The target was the chaperone protein FocC from Escherichia coli O6:H1.

Target sequence: GVALGATRVIYPEGQKQVQLAVTNNDDKSSYLIQSWIENAEGKKDARFVITPPLFSMQGKKENTLRIIDATNGQMPEDRESLFWVNVKAIPAMDKAKTGENYLQFAIVSRIKLLYRPQGLVIPPEQAPGKLEFTRENGGLTLFNPTPYYLTVTDLKAGNKSLENTMVPPQGKVTVNIPGGYTGGDITYKTINDYGALTEQVKGVVK

Starting binder sequence: GAYKVEADPKRAQPIIELDADAFDEEEVKRQLREIAEKNPQYKERIDEAIKLVEEFAENVEKKLGQ

Predicted structure:
């Protein structure tokens, strides 16, 4: 199949472009690769340009997508902004295989594109430890006071494991806890700029 | 929103949309297996799709372990 070279793209303010590798791991398959950028609301958005938007990976094992800032400086300067990179891998169609039982899925890889202004008030590696937790209606509200998006994984409340969630900068998310939160320690990890898990952090309940 | 399996095997290019940070590999595979049970003529093609989902998950997992 087709693999991306990253699970998120960090776009620092001032960069001319950022690159994203696309690899075809199957010597026997060819793909048509279609890429586009969406805003945080899931709509196509031209403030970032991804190029080439359409290409064939016939006879190649690796190619490079380029992502280019077209915001004209019209972005918040005190926090990250979220976009999505979408990369659709469409298998090549063989007319001899288009018979009655032909079916072939296209995988759409969706990864975060985080526009990062210069001069943010804390380093990104300090952000995971700043999450705050409060009890609300049998669930748990996560507050992120930092200027960074935080992708929370391995979130546990007592002995209960919760789904991954993303907390926007200066924002809140509420997660339901099956059976309710009855106390116990909150622990979590995050996914860093390189797509790796951070060390486990004990949550601060307020 | 972390994943989406859109399959009409008769009409459209079926897609599997995967958010690298949040998709649920086992649930995606369960949905694909359910489609294969209801449509035995597509089992081989759906098994190929399951393999692609597993490859996607493997690539993500390698990055998490760094």
């Amino acid at each position: 199949g087709v693999a991306l070279g990253a699970t998120r793209v960090i776009y620092p303010e001032g960069q001319k472009q950022v690159q994203l590798a696309v690899t075809n791991n199957d010597d026997k398959s060819s793909y048509l690769i279609q890429s586009w950028i969406e805003n945080a609301e899931g709509k196509k958005d031209a403030r970032f340009v991804i190029t080439p938007p359409l290409f064939s990976m016939q006879g190649k094992k690796e190619n490079t997508l380029r992502i280019i800032d077209a915001t004209n400086g019209q972005m918040p300067e005190d926090r990250e902004s979220l976009f999505w990179v979408n990369v659709k891998a469409i298998p090549a169609m063989d007319k001899a295989k288009t018979g009655e039982n032909y079916l072939q899925f296209a995988i759409v890889s969706r990864i975060k594109l985080l526009y990062r202004p210069q001069g943010l008030v804390i380093p990104p590696e300090q952000a995971p430890g700043k999450l705050e937790f409060t009890r609300e209606n049998g669930g748990l509200t996560l507050f992120n006071p930092t200027p960074y998006y935080l992708t929370v994984t391995d979130l546990k409340a007592g002995n209960k494991s919760l789904e991954n969630t993303m907390v926007p900068p200066q924002g809140k998310v509420t997660v339901n806890i099956p059976g309710g939160y009855t106390g116990g320690d909150i622990t979590y990890k995050t996914i860093n700029d390189y797509g790796a898990l951070t060390e486990q952090v004990k949550g601060v309940v307020k | 929103g972390a994943y989406k399996v859109e399959a009409d095997p008769k009409r459209a290019q079926p897609i599997i949309e995967l958010d690298a940070d949040a998709f649920d590999e086992e649930e995606v595979k369960r949905q694909l297996r359910e489609i294969a049970e209801k449509n035995p003529q597509y089992k081989e093609r759906i098994d190929e799709a399951i393999k692609l989902v597993e490859e996607f998950a493997e690539n993500v997992e390698k990055k998490l372990g760094q």

All structures and all effects on binding described here were computed rather than measured.

## Mutant 1: Ala22Asp and Lys63Phe

The binder's Ala22, in a loop, grazed target Asn164, while its Lys63, in helix 2, lay against target Gly5, Ala6 and Thr7. Here Ala22Asp and Lys63Phe together raised predicted binding over the starting design, and this mutant became the reference. Phe63 kept the lysine's contacts and added target Gly195, whereas Asp22 still only brushed Asn164. A flat ring may suit the exposed backbone of these glycine-containing loops, although neither substitution was tested alone.

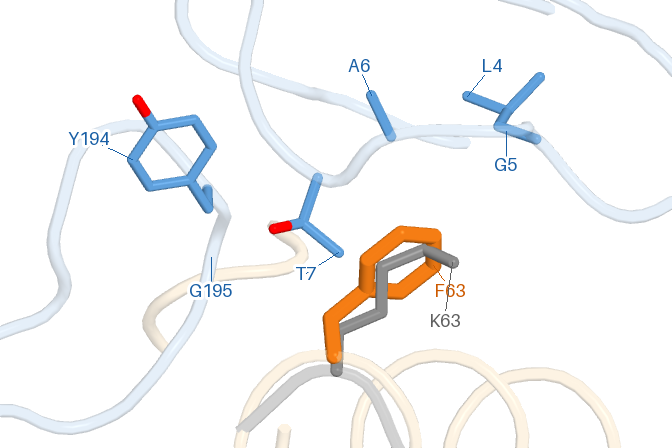
Lys63Phe, with the old side chain in gray, the new one in orange, and target residues including Gly5, Ala6, Thr7 and Gly195 in blue. These views use one predicted model apiece and draw its polar contacts as dashes; the description keeps to bonds found in a majority of the models.

## Mutant 2: Phe63His

Phe63His replaced the binder ring that rested on target Gly5, Ala6, Thr7 and Gly195. Predicted affinity was maintained, and the reference stood. His63 hydrogen-bonded to the Gly5 backbone and packed against the other three, suggesting that the site accepted either a polar or a nonpolar ring.

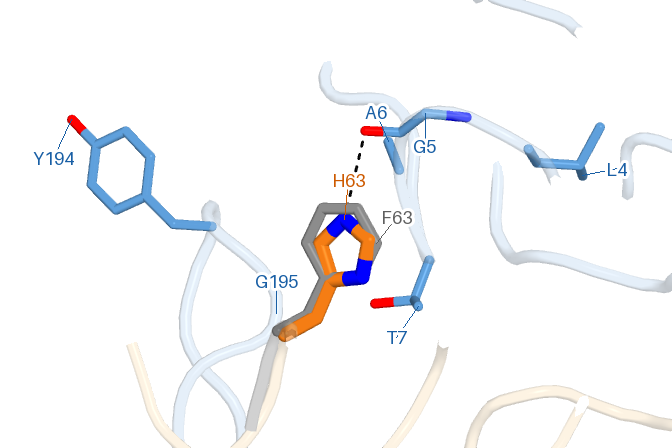
Phe63His beside target Gly5, Ala6, Thr7 and Gly195.

## Mutant 3: Leu64Arg

Binder Leu64, late in helix 2, contacted target Ile191 and Leu197 and formed backbone hydrogen bonds with Gly195 and Leu197. Within the binder, Leu64Arg did not appreciably alter computed affinity and was not retained. Arg64 preserved those interactions and added hydrogen bonds to target Thr7 and the Gly195 backbone, while binder Gln66 lost its bond to target Tyr194. The arginine's aliphatic stem probably stood in for leucine.

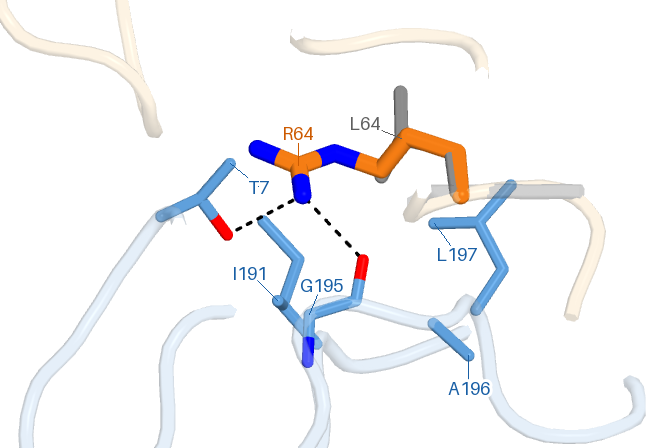
Leu64Arg beside target Thr7, Ile191, Gly195 and Leu197.

## Mutant 4: Ala20Tyr

Binder Ala20, in the loop after strand 2, touched target Thr7 and paired with the backbone of Arg110. For the Ala20Tyr variant, binding was predicted to deteriorate, so alanine stayed. Tyr20 additionally reached target Leu4, Ser109 and Ile111, but the binder's Phe56, Asn59 and Phe63 lost contact with target Ser109, Leu4 and Gly195, respectively. The bulky ring apparently gained its contacts at the expense of helix 2.

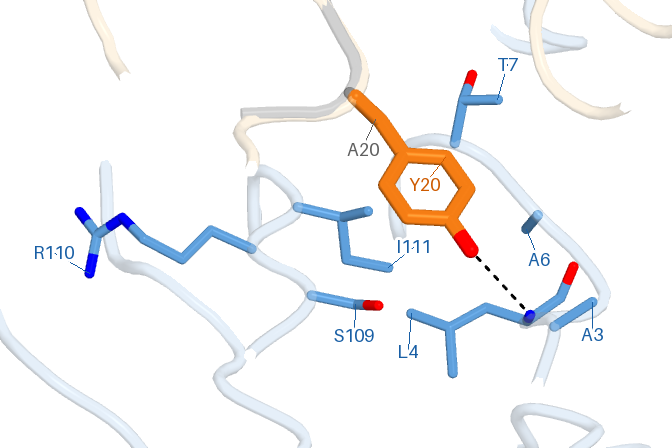
Ala20Tyr among target Leu4, Thr7, Ser109, Arg110 and Ile111.

## Mutant 5: Ile16Trp and Leu18Asp

In binder strand 2, Ile16 packed against target Phe105 and Ile107 and made backbone hydrogen bonds with Ala106 and Val108. Binder Leu18 continued the pairing with target Val108 and Arg110. Here Ile16Trp and Leu18Asp sharply lowered predicted binding and were discarded. Trp16 lost Phe105 and the bond to Ala106, while Asp18 kept its backbone bonds. An oversized ring may have disturbed the strand pairing, and a charge may have been costly in place of leucine, but the two effects could not be separated.

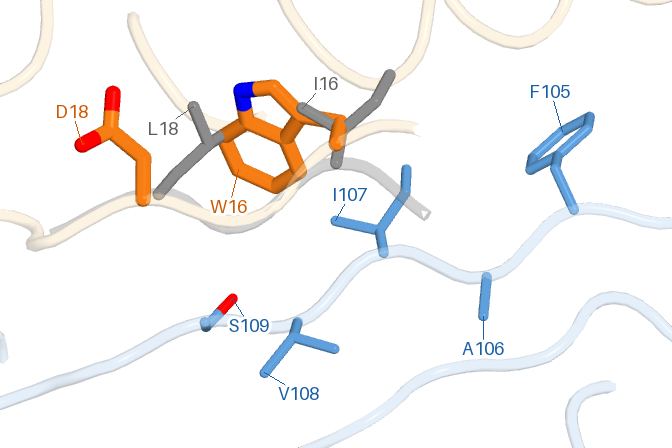
Ile16Trp and Leu18Asp along target residues Phe105 to Ser109.

## Mutant 6: Leu52Ile

Leu52Ile altered a residue of binder helix 2 that leaned on target Ile107. Modelled affinity held steady, leaving the reference in place. Ile52 also touched Ile107, consistent with an exchange between hydrophobic side chains of equal size.

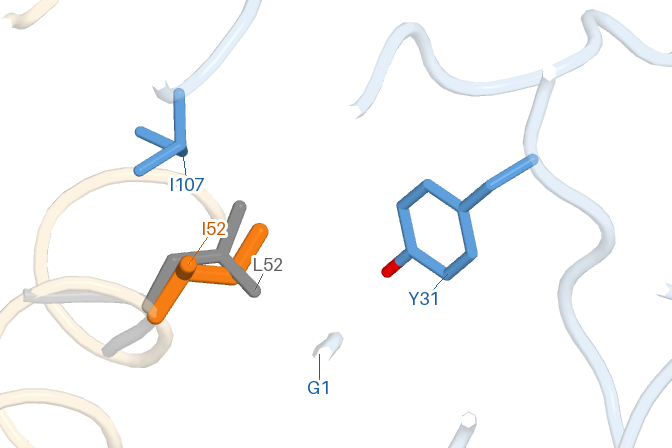
Leu52Ile near target Gly1, Tyr31 and Ile107.

## Mutant 7: Pro14Leu

Binder Pro14, in strand 2, lay against target Leu103, Gln104 and Phe105 and paired with the Ala106 backbone. Within the binder, Pro14Leu slightly increased predicted affinity and was carried into the reference. Leu14 retained Leu103, Phe105 and Ala106, and both it and binder Ala12 formed backbone hydrogen bonds with target Gln104. Unlike proline, leucine has an amide hydrogen, which likely allowed the pairing to extend. Contacts lost by binder Ala7 and Gln13 may have limited the gain.

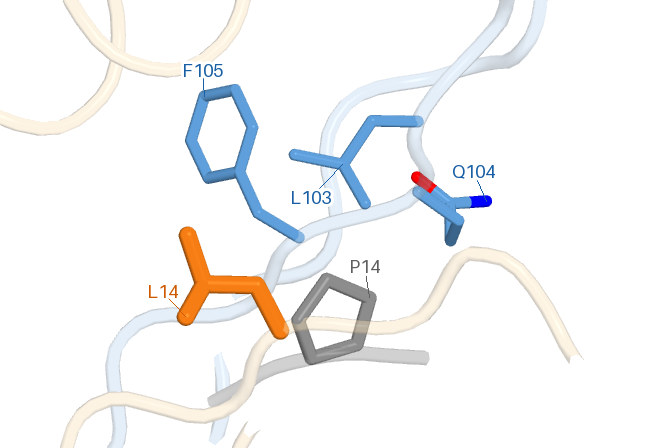
Pro14Leu beside target Leu103, Gln104 and Phe105.

## Mutant 8: Glu17Thr and Leu64Arg

Binder Glu17, in strand 2, touched target Val108, and binder Leu64 sat against target Ile191 and Leu197. For the variant with Glu17Thr and Leu64Arg, binding was expected to persist essentially unchanged, and neither substitution was adopted. Thr17 kept Val108 and added target Arg110, while Arg64 again preserved the leucine's packing and bonded to target Thr7 and Gly195. The extra contacts seemed to bring no net benefit.

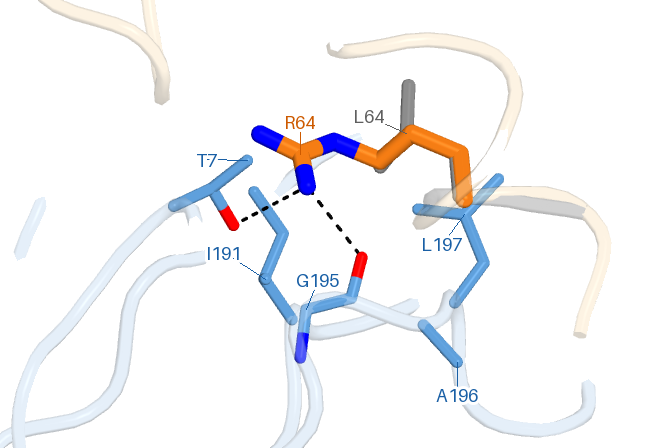
Leu64Arg with target Thr7, Ile191, Gly195 and Leu197.

## Mutant 9: Leu18Tyr and Leu64Ala

Binder Leu18 met target Val108 and Arg110 through its backbone, whereas binder Leu64 packed against target Ile191 and Leu197. Here Leu18Tyr and Leu64Ala greatly lowered computed binding, and both leucines were kept. The backbone bonds survived at both positions, but Ala64 lost the packing, and Tyr18 contacted target Ile107 as binder Ile16 ceased to. Lost hydrophobic contact at position 64, crowding at position 18, or both could have been responsible.

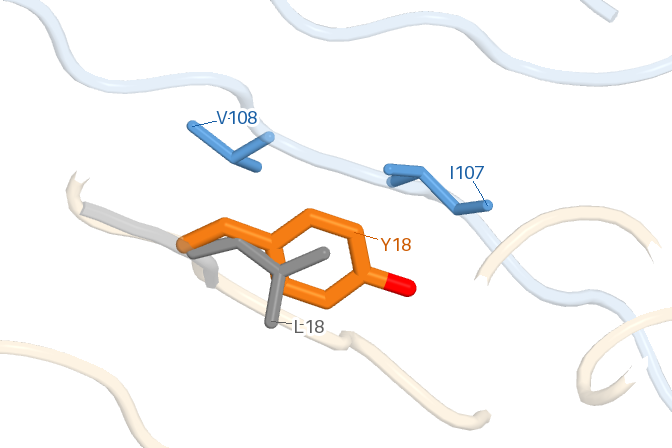
Leu18Tyr beside target Ile107 and Val108.

## Mutant 10: Leu64Arg

Leu64Arg, at the binder position facing target Ile191 and Leu197, was tested alone in the reference now containing Leu14. Predicted affinity was maintained, and the reference did not change. Arg64 again kept the packing and bonded to target Thr7 and Gly195. Losses elsewhere, including the bond from binder Gln66 to target Tyr194, may have offset these additions.

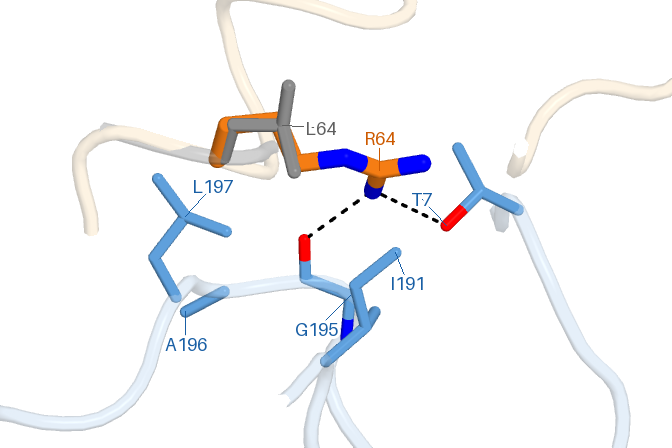
Leu64Arg among target Thr7, Ile191, Gly195 and Leu197.

## Mutant 11: Leu52Gln

In this reference, binder Leu52 touched target Phe105 as well as Ile107. Within the binder, Leu52Gln left modelled affinity about the same and was not carried forward. Gln52 kept both contacts, reached target Gly1 and hydrogen-bonded to target Tyr31. Tolerance of leucine, isoleucine and glutamine suggested a partly exposed site that accepted medium-sized side chains.

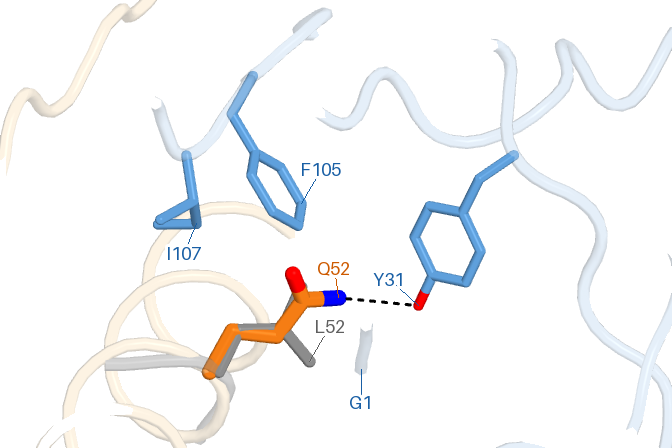
Leu52Gln near target Gly1, Tyr31, Phe105 and Ile107.

## Mutant 12: Leu18Lys

The only steady target contacts of binder Leu18 were its backbone bonds to Val108 and Arg110. For the Leu18Lys variant, binding was predicted to weaken, and the reference was retained. Lys18 kept both bonds, so its contacts did not explain the decline. Since every mutant lacking Leu18 fared worse, the leucine may have supported the binder's own hydrophobic packing behind strand 2.

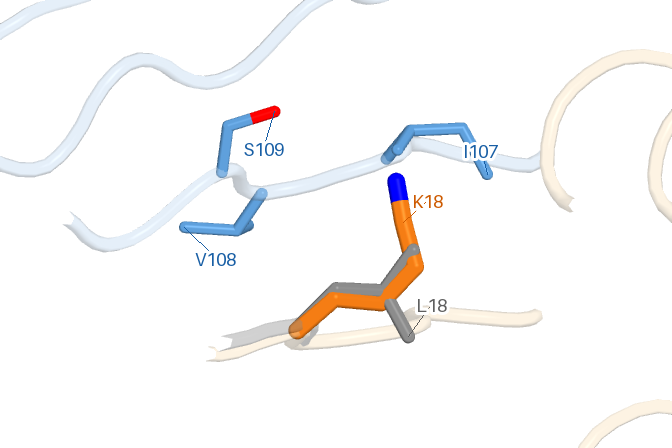
Leu18Lys beside target Ile107, Val108 and Ser109.

## Mutant 13: Ala7Phe

Binder Ala7, in strand 1, had no persistent contact with the target in the reference. Here Ala7Phe raised predicted binding, and the mutant became the reference. Phe7 reached target Leu103 without other contacts changing, so the gain probably came from covering hydrophobic surface beyond the reach of alanine.

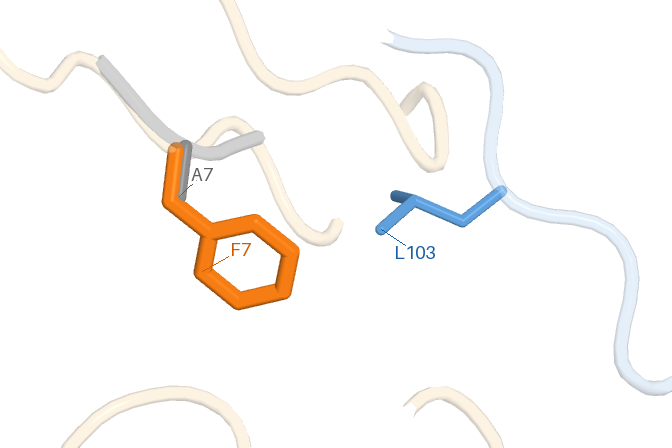
Ala7Phe beside target Leu103.

## Mutant 14: Gln41Glu

Gln41Glu placed a charge at a position in binder helix 2 that touched target Asn101. Computed affinity was maintained, and glutamine was kept. Glu41 made no lasting target contact, and binder Tyr42 also parted from Asn101, implying that these contacts contributed little.

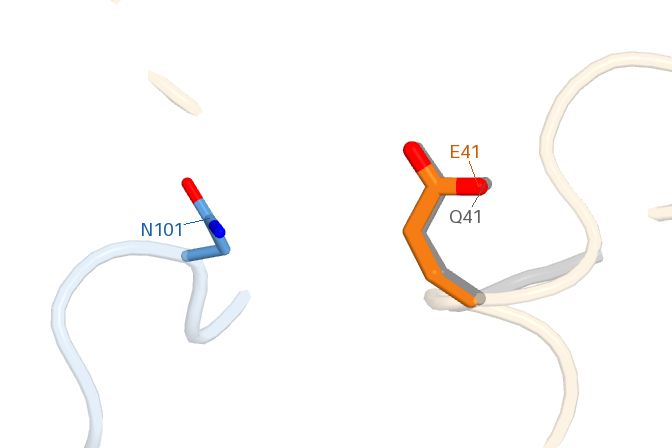
Gln41Glu near target Asn101.

## Final design

Mutant 13 was the best design, combining Ala7Phe, Pro14Leu, Ala22Asp and Lys63Phe. It was predicted to bind far better than the starting design, and its interface was modelled with confidence.

Final binder sequence: GAYKVEFDPKRAQLIIELDADDFDEEEVKRQLREIAEKNPQYKERIDEAIKLVEEFAENVEKFLGQ

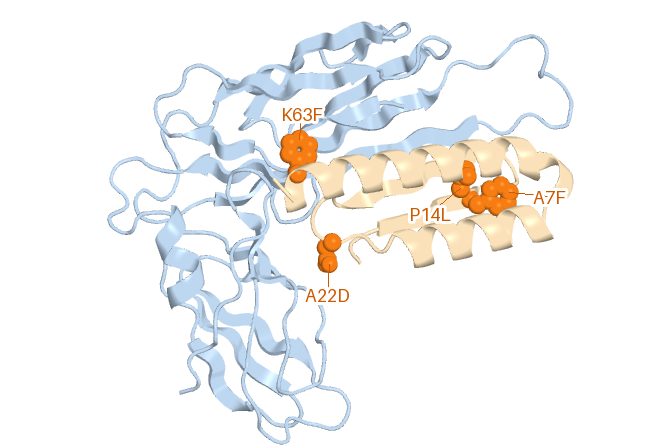
The final complex, with the target in pale blue, the binder in pale orange, and side chains differing from the start as orange spheres.

The predictions favored a binder whose residues 12 to 20 paired, backbone to backbone, with target Gln104 to Arg110. Hydrophobic side chains, namely binder Phe7, Leu14 and Ile16, covered target Leu103, Phe105 and Ile107, with position 14 also offering a backbone amide hydrogen. Binder Asp21 formed salt bridges with target Arg8 and Lys112, though it was never varied. Late in helix 2, the favored designs had a ring at position 63 and a side chain at 64 long enough to reach target Ile191 and Leu197. Binder positions 17, 41 and 52 tolerated the substitutions tried.

The predictions argued against a bulky residue at binder position 20 and against replacing Leu18. Tryptophan at 16 and alanine at 64 were also suspect, although each was seen only alongside a Leu18 substitution.